# Improving a Minibinder Against Holo-[Acyl-Carrier-Protein] Synthase, One Design at a Time

The target is holo-[acyl-carrier-protein] synthase from a Chloroflexota bacterium.

Target sequence: MPVVGVDIVEIPRIRAALARHTDGFRRRVYTELEWEQCGRSDASLAGRFASKEAVMKALGVGGMAFRDIEIVRTPSGQPAVRLSGRMLLRAQRLGIRSISVSISHSRAHAVAVAIAERESVRDGAVSE

Starting minibinder sequence: MEREFKVSLDFNPSPELLALVIKQIKKAMSGYEILSIKVVKDPSGKTHIYVKYYDDDDDDDDN

Co-folded model of the target and the binder:
């Protein structure tokens, strides 16, 4: 049974947060790879932030371990979600097999939708 | 200010999943007045959700 999280964030607020603390906000929120892929675009950074919040909401948590949710651009242009640490453990406890995100923008906002798919209920896992 | 965004899903969700997506959009936007939500399926098999909303930005654009 899928679960859904959605977040919307003002792009200028991300810009302002980066300007106030050159390394503090950046290092708490973004992985090195994310910064390499989108660090020159405030809209892209806001999209990543909204994506992380949306994923947290889909997993039923908030405001923690932003770097454990990595949003990576694929060659097709579609974002991919990589989980580690506490977020990976949370997803495993919830039986989440996959998470996908869709990122979009209005003129002043970045919006992200995260859809987490639970694995099908089975009487027993078949590892053989 | 009237604003609009589009959420695009790479598949056609079931009616139940679509309803849940829309419910979560409304929840996330509780600080905004939603004016309309339109769902459009395009020929490529994607589903687009267009959300038009009023953003009471209160003229603090210079902040």
């Amino acid at each position: 049974m899928p679960v859904v999280g959605v977040d919307i964030v003002e792009i200028p607020r991300i810009r302002a947060a980066l300007a106030r603390h050159t390394d503090g906000f950046r290092r708490r929120v973004y992985t090195e790879l994310e910064w390499e892929q989108c660090g020159r675009s405030d809209a892209s950074l806001a999209g990543r932030f909204a994506s992380k919040e949306a994923v947290m909401k889909a997993l039923g948590v908030g405001g923690m371990a932003f770097r454990d949710i990595e949003i990576v651009r694929t060659p097709s242009g579609q974002p991919a979600v990589r989980l580690s640490g506490r977020m990976l453990l949370r997803a495993q406890r919830l039986g989440i097999r996959s998470i996908s995100v869709s990122i979009s923008h209005s003129r002043a906002h970045a919006v992200a939708v995260a859809i987490a798919e639970r694995e099908s209920v089975r009487d027993g896992a078949v590892s053989e | 200010m009237e604003r609009e965004f589009k959420v695009s899903l790479d598949f056609n969700p079931s009616p139940e999943l679509l309803a849940l997506v829309i419910k979560q959009i409304k929840k996330a936007m509780s600080g905004y007045e939603i004016l309309s939500i339109k769902v459009v399926k395009d020929p490529s098999g994607k589903t687009h959700i267009y959300v038009k909303y009023y953003d009471d930005d209160d003229d603090d654009d210079d902040n």

Every structure and every effect on binding described here was computed by a structure prediction model that scored the interface; nothing was measured.

1. The first design put two substitutions, K6G and V7I, into strand 1 of the binder, with the starting sequence as the parent. Predicted affinity was unchanged, and the parent was kept. K6G removed a long, positively charged side chain, while V7I only enlarged a hydrophobic one. The model could not place either the parent or the new design on the target with confidence, so there were no dependable contacts with which to interpret the result.

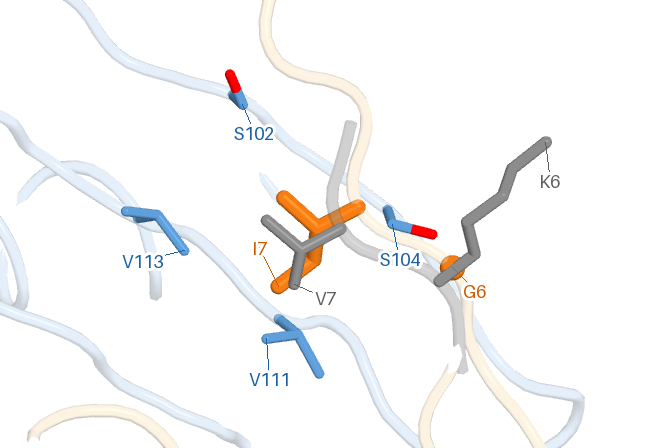
K6G and V7I on the binder, old side chains gray and new ones orange, with target residues S102, S104, V111 and V113 in blue. Throughout, dashed lines are the polar contacts of just the one model drawn; the discussion ignores those that don't recur across predictions.

2. The second design combined E4F and F5L in strand 1 with M29T in helix 1. Predicted affinity fell, so none of the three was carried forward. E4F exchanged a negative charge for an aromatic ring, F5L gave up a ring for a smaller aliphatic chain, and M29T replaced a long hydrophobic side chain with a short, partly polar one. Neither version was placed reliably, so the loss cannot be traced to a contact or assigned to one substitution.

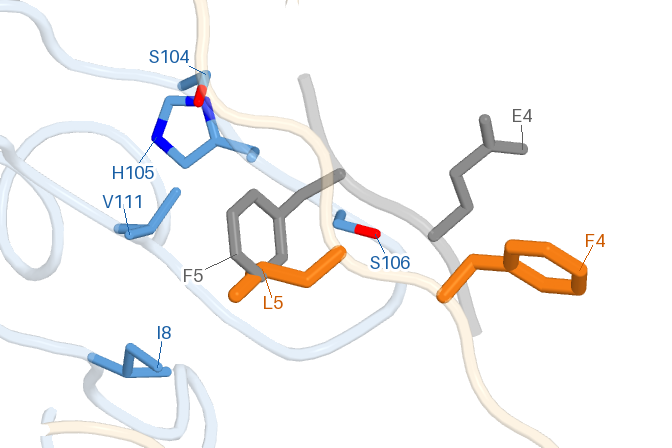
E4F and F5L in strand 1 of the binder, with target residues I8, S104, H105, S106 and V111.

3. The next design paired D10S, in a loop, with A28L, in helix 1. Its predicted affinity fell and the parent stayed in place. D10S swapped a charged side chain for a small, neutral, polar one; A28L put a much bulkier hydrophobic group where there had been only a methyl. The pose remained uncertain before and after, which leaves open whether the loop, the helix or both were responsible.

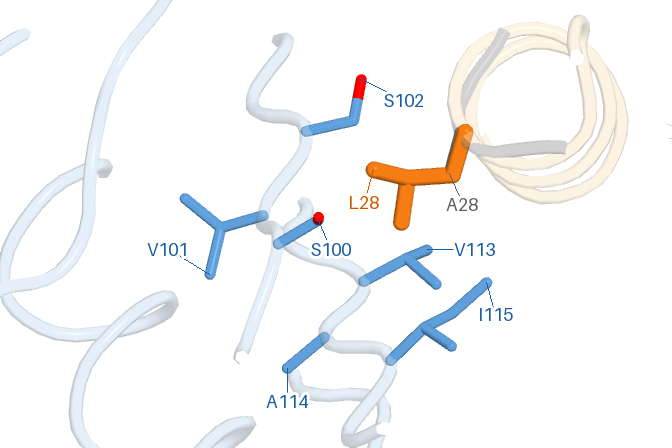
A28L in helix 1, with the old binder laid onto the new pose and target residues S100, V101, S102, V113, A114 and I115 drawn.

4. Here the substitutions were Q24Y in helix 1 and Y53T in strand 3. Predicted affinity fell, and the parent was retained. One position gained an aromatic ring while the other lost one, so the two changes were near opposites in size. Without a trustworthy pose for either sequence, the contacts offered no explanation.

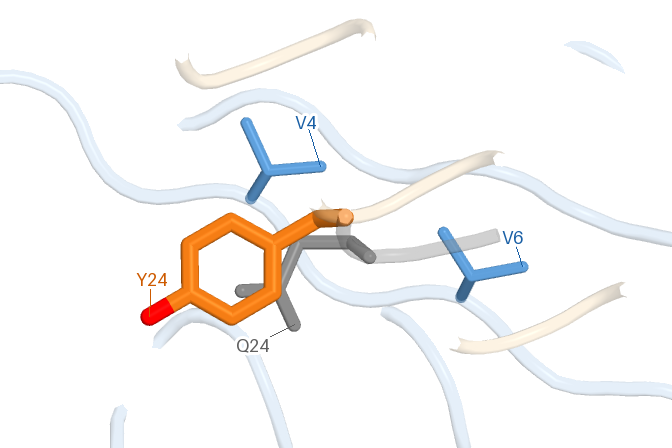
Q24Y in helix 1 of the binder, with target residues V4 and V6.

5. Three substitutions came together in this design: L20I and V21A in helix 1, and Y53R in strand 3. Predicted affinity fell, and all three were dropped. L20I kept the size and greasiness of the side chain but changed its shape, V21A trimmed a hydrophobic group, and Y53R traded an aromatic ring for a positive charge. No confident placement was available to show which of these mattered.

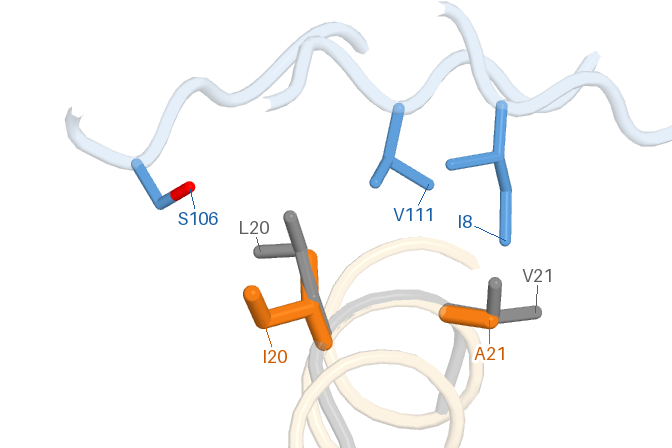
L20I and V21A in helix 1, with the old binder laid onto the new pose and target residues I8, S106 and V111 drawn.

6. Two conservative substitutions in strand 1, R3K and F5Y, made up the sixth design. Predicted affinity fell even so, and the parent remained the starting sequence. R3K preserved the positive charge, and F5Y preserved the ring while adding a polar hydroxyl. That hydroxyl could be costly in a greasy setting, but this is only a possibility, because the interface was still not confidently modelled.

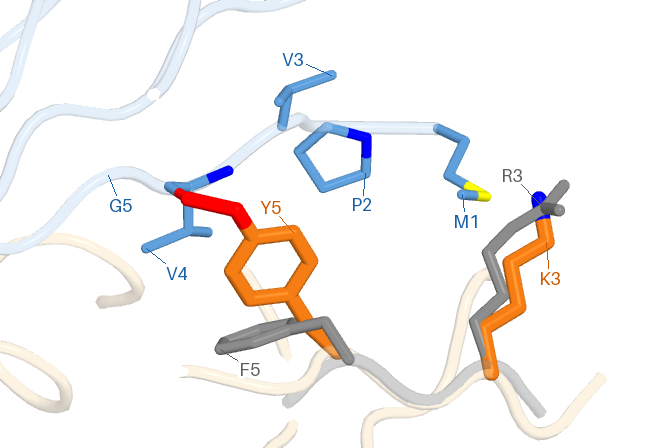
R3K and F5Y in strand 1, with the old binder laid onto the new pose and target residues M1, P2, V3, V4 and G5 drawn.

7. This design altered helix 1 alone, through L17F, I25V and A28I. Predicted affinity fell, and the parent was kept. All three exchanged one hydrophobic side chain for another: positions 17 and 28 became bulkier, and position 25 became slightly smaller. Hydrophobic character was therefore maintained, which hints that size or shape was the problem, though no reliable contacts were available to test the idea.

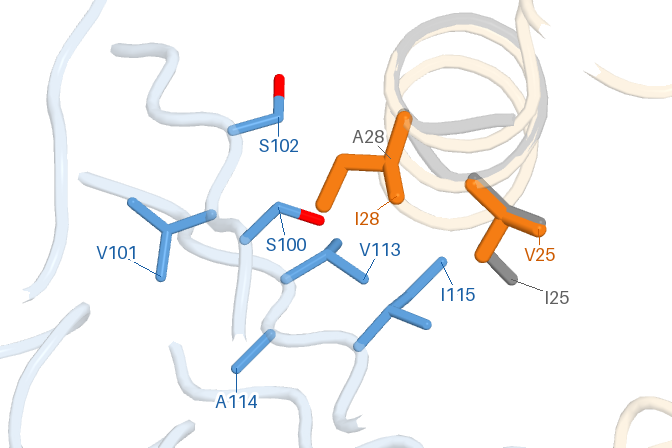
I25V and A28I in helix 1, with the old binder laid onto the new pose and target residues S100, V101, S102, V113, A114 and I115 drawn.

8. F5S in strand 1, V21I in helix 1 and Y32L in a loop were tried together. Predicted affinity fell, and the parent did not change. F5S removed a large aromatic group in favor of a tiny polar one, V21I added a little hydrophobic bulk, and Y32L gave up both a ring and a hydroxyl. The uncertain pose again prevented any division of blame.

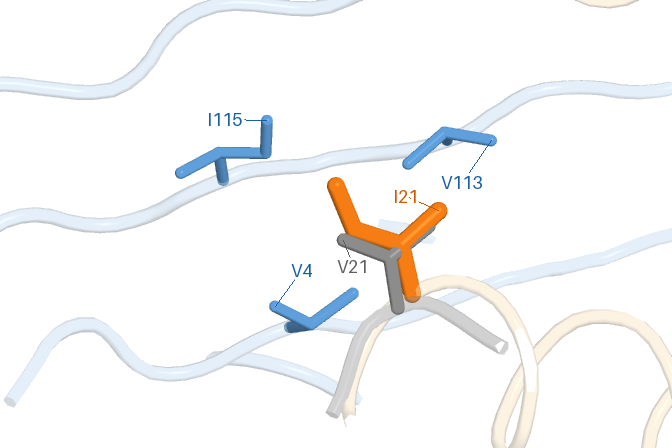
V21I in helix 1 of the binder, with target residues V4, V113 and I115.

9. The ninth design joined F5S in strand 1 to A28F in helix 1. Predicted affinity fell, leaving the parent as it was. The aromatic ring was in effect taken from the strand and a new one added on the helix. Total hydrophobic content changed little, so its location may have counted for more, but the model gave no dependable contacts to confirm this.

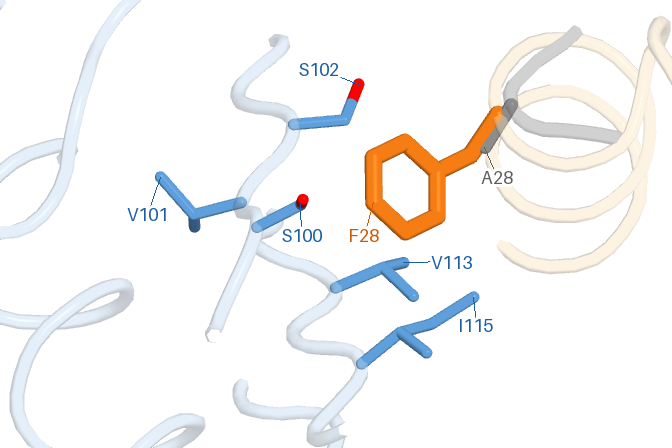
A28F in helix 1, with the old binder laid onto the new pose and target residues S100, V101, S102, V113 and I115 drawn.

10. The tenth design carried D10H, in a loop, and E16A, in helix 1. Predicted affinity rose greatly, and both substitutions passed into a new parent. H10 was now confidently placed against the target's Q78, whereas D10 had no reliable position. A16 made no lasting contact with the target. The larger histidine may simply offer more surface to polar Q78, but the two substitutions were never separated, so E16A may have contributed too.

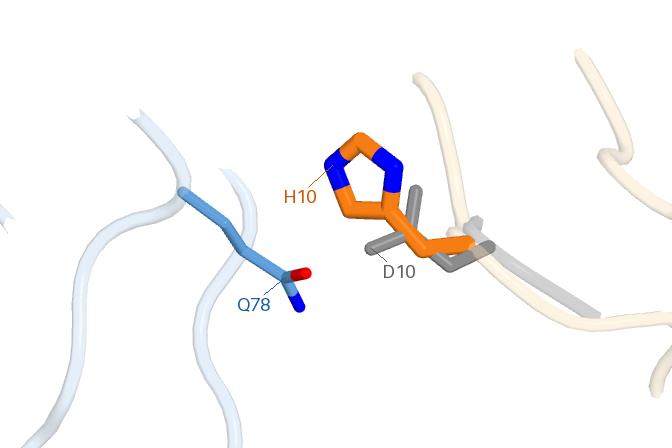
D10H in a loop of the binder, with target residue Q78.

11. Next came E4M in strand 1 with L20M and Q24E in helix 1. Predicted affinity was unchanged, and the parent was kept. M4, like E4 before it, only grazed the target's H105 and S106. M20 held the contact with V4 that L20 had made and also reached M1, while E24 stayed against V4 and V6 just as Q24 had. The similar contacts are consistent with the flat result.

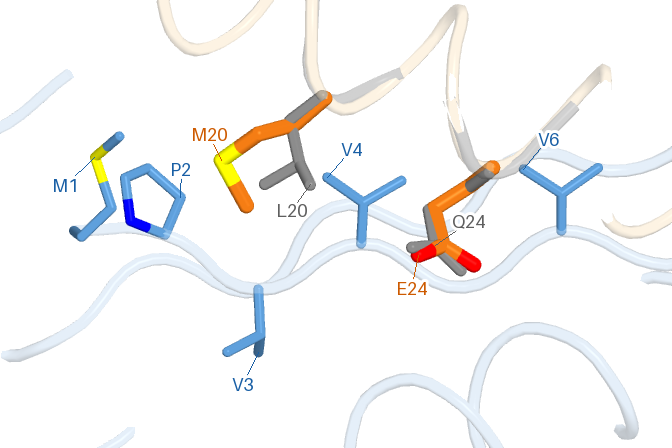
L20M and Q24E in helix 1 of the binder, with target residues M1, P2, V3, V4 and V6.

12. This design combined F11M, in a loop, with Q24E, in helix 1. Predicted affinity was unchanged, so neither was adopted. F11 had rested against the target's I115, and M11 lost that steady contact; E24 kept the contacts of Q24 with V4 and V6. The phenylalanine contact therefore seems to have been worth little, unless Q24E masked a cost.

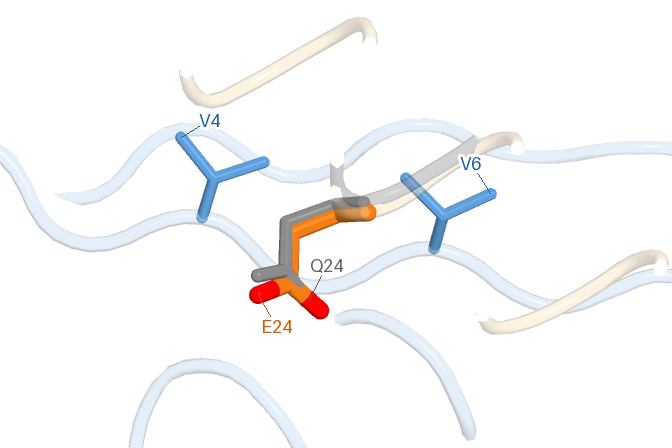
Q24E in helix 1 of the binder, with target residues V4 and V6.

13. M1G and E4M, both in strand 1, were joined by F11M in the loop. Predicted affinity rose, and all three substitutions were carried into a new parent. The contacts do not account for the gain. Position 1 had no steady contact with the target before or after, position 4 still only skimmed H105 and S106, and M11 touched I115 and E117 more lightly than F11 had held I115. The credit belongs to the set, not to any one member.

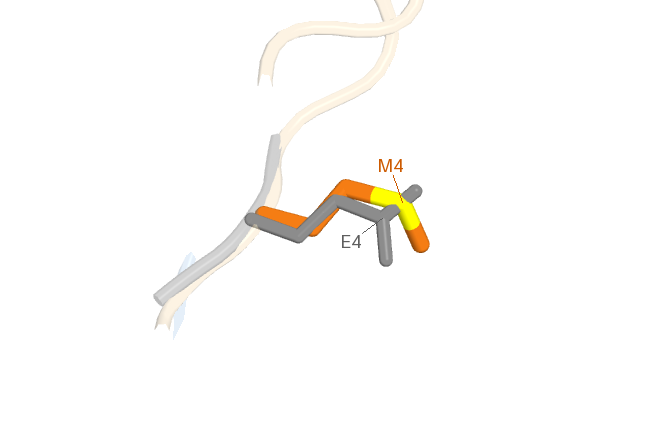
E4M in strand 1 of the binder, with no target residue close enough to be drawn.

14. The fourteenth design held L9I, in a loop, and Q24D, in helix 1. Predicted affinity fell sharply, and the parent stood. L9 had lightly touched the target's S102, V113 and I115, whereas I9 met only I115. D24 still lay against V4 and V6. Because the equally charged Q24E had been tolerated, charge alone is a poor explanation; the narrower reach at position 9 may have contributed.

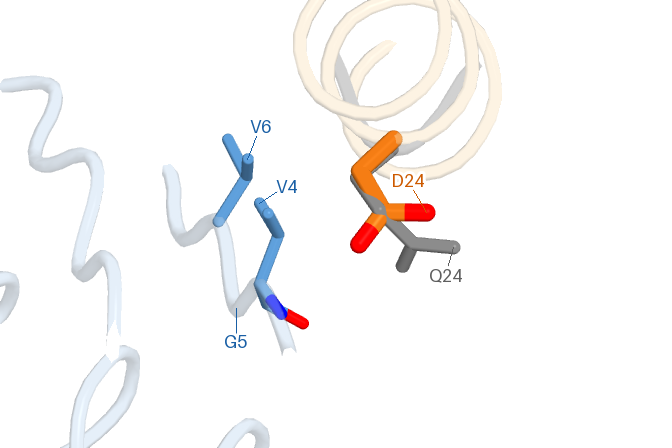
Q24D in helix 1 of the binder, with target residues V4, G5 and V6.

15. F5L in strand 1 was tried with L17Y in helix 1. Predicted affinity fell sharply, and both were discarded. In the parent, F5 lay against the target's V111 and L17 against P2 and I115; in the new design, neither position could be placed confidently. Tyrosine is larger and more polar than leucine, so it may suit this hydrophobic spot poorly, though F5L could share the blame.

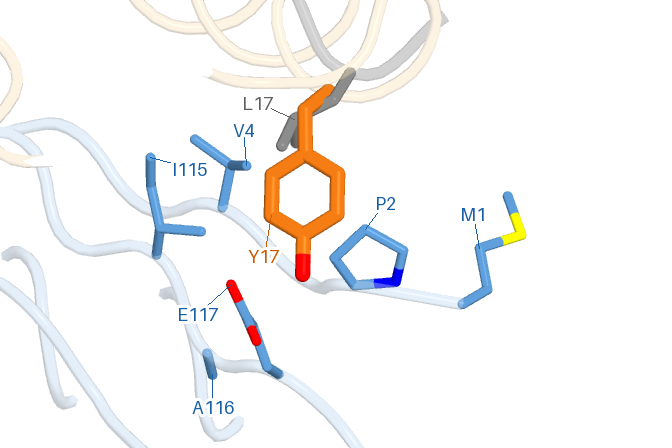
L17Y in helix 1 of the binder, with target residues M1, P2, V4, I115, A116 and E117.

16. F5L appeared again, this time with D55S in strand 3. Predicted affinity fell sharply, and the parent was unchanged. L5 kept its contact with V111, but S55 only brushed the target's H109, which D55 had held firmly. Elsewhere, the binder's R3 lost A108 and Y53 lost S106. Serine is smaller than aspartate and lacks its negative charge, which may have weakened the pairing with histidine.

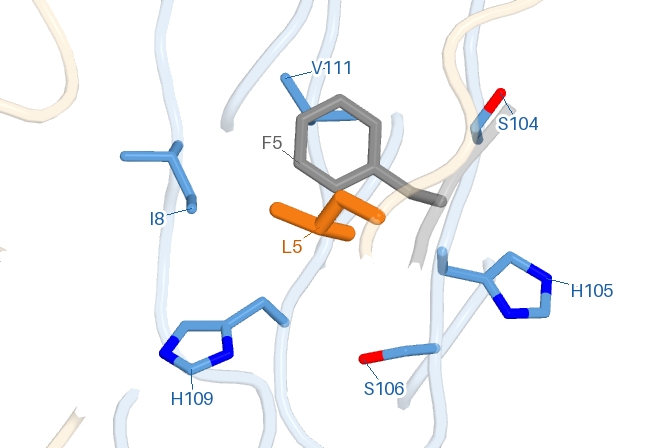
F5L in strand 1 of the binder, with target residues I8, S104, H105, S106, H109 and V111.

17. This design brought together H10K and D56P, both in loops, and L20M in helix 1. Predicted affinity was unchanged, and the parent was kept. K10 moved from Q78 to the neighboring P79, M20 again touched M1 as well as V4, and position 56 made no steady contact in either version. A long side chain at position 10 apparently found a usable surface with or without the ring.

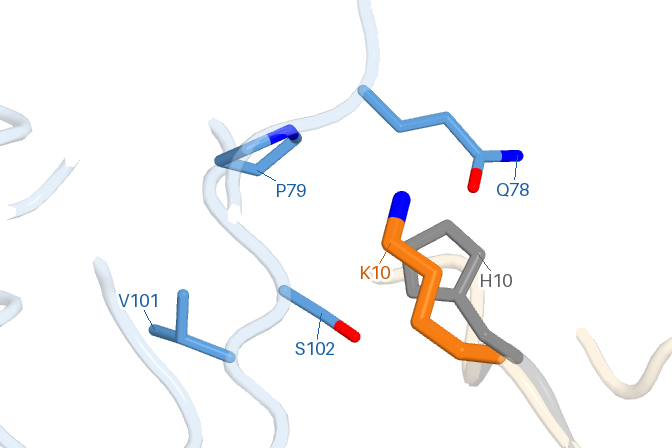
H10K in a loop of the binder, with target residues Q78, P79, V101 and S102.

The best design overall was the thirteenth, which carries M1G, E4M, D10H, F11M and E16A relative to the start. Its predicted affinity is far higher than the starting design's, and its modelled interface is confident.

Final minibinder sequence: GERMFKVSLHMNPSPALLALVIKQIKKAMSGYEILSIKVVKDPSGKTHIYVKYYDDDDDDDDN

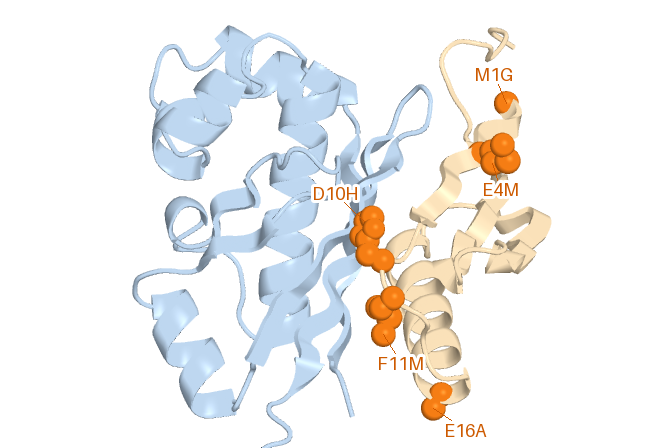
The whole final complex, with the target pale blue, the binder pale orange and the side chains that differ from the start shown as orange spheres.

What this target wants from a binder, according to the predictions, is first a hydrophobic helix. In the final model, L17 meets P2 and I115, L20 meets V4, V21 meets V4 and I115, I25 and A28 meet V6, and M29 meets I8. Leucine or methionine appears acceptable at position 20. Aromatic replacements at 17, and larger side chains at 28, accompanied losses every time, so a snug fit seems to matter there, although other substitutions were always present. At position 24, glutamine and glutamate performed alike, while designs with tyrosine or aspartate did worse.

Strand 1 adds F5 against V111, V7 against V113, and a hydrogen bond from the backbone of S8 to S102. Leucine, tyrosine and serine at position 5 all came with losses, which favors keeping phenylalanine, though none was tested alone.

Around H109 the predictions favor aromatic and polar side chains: Y32 and Y53 both contact it and hydrogen-bond to it, and D55 lies against it. Designs that replaced any of these three did worse, always in company with other changes. At position 10, a larger side chain such as histidine or lysine looks preferable to aspartate or serine. One weakness may remain: the binder's R3 sits near the target's R107, which has the same charge, and R3K did not test removing that charge.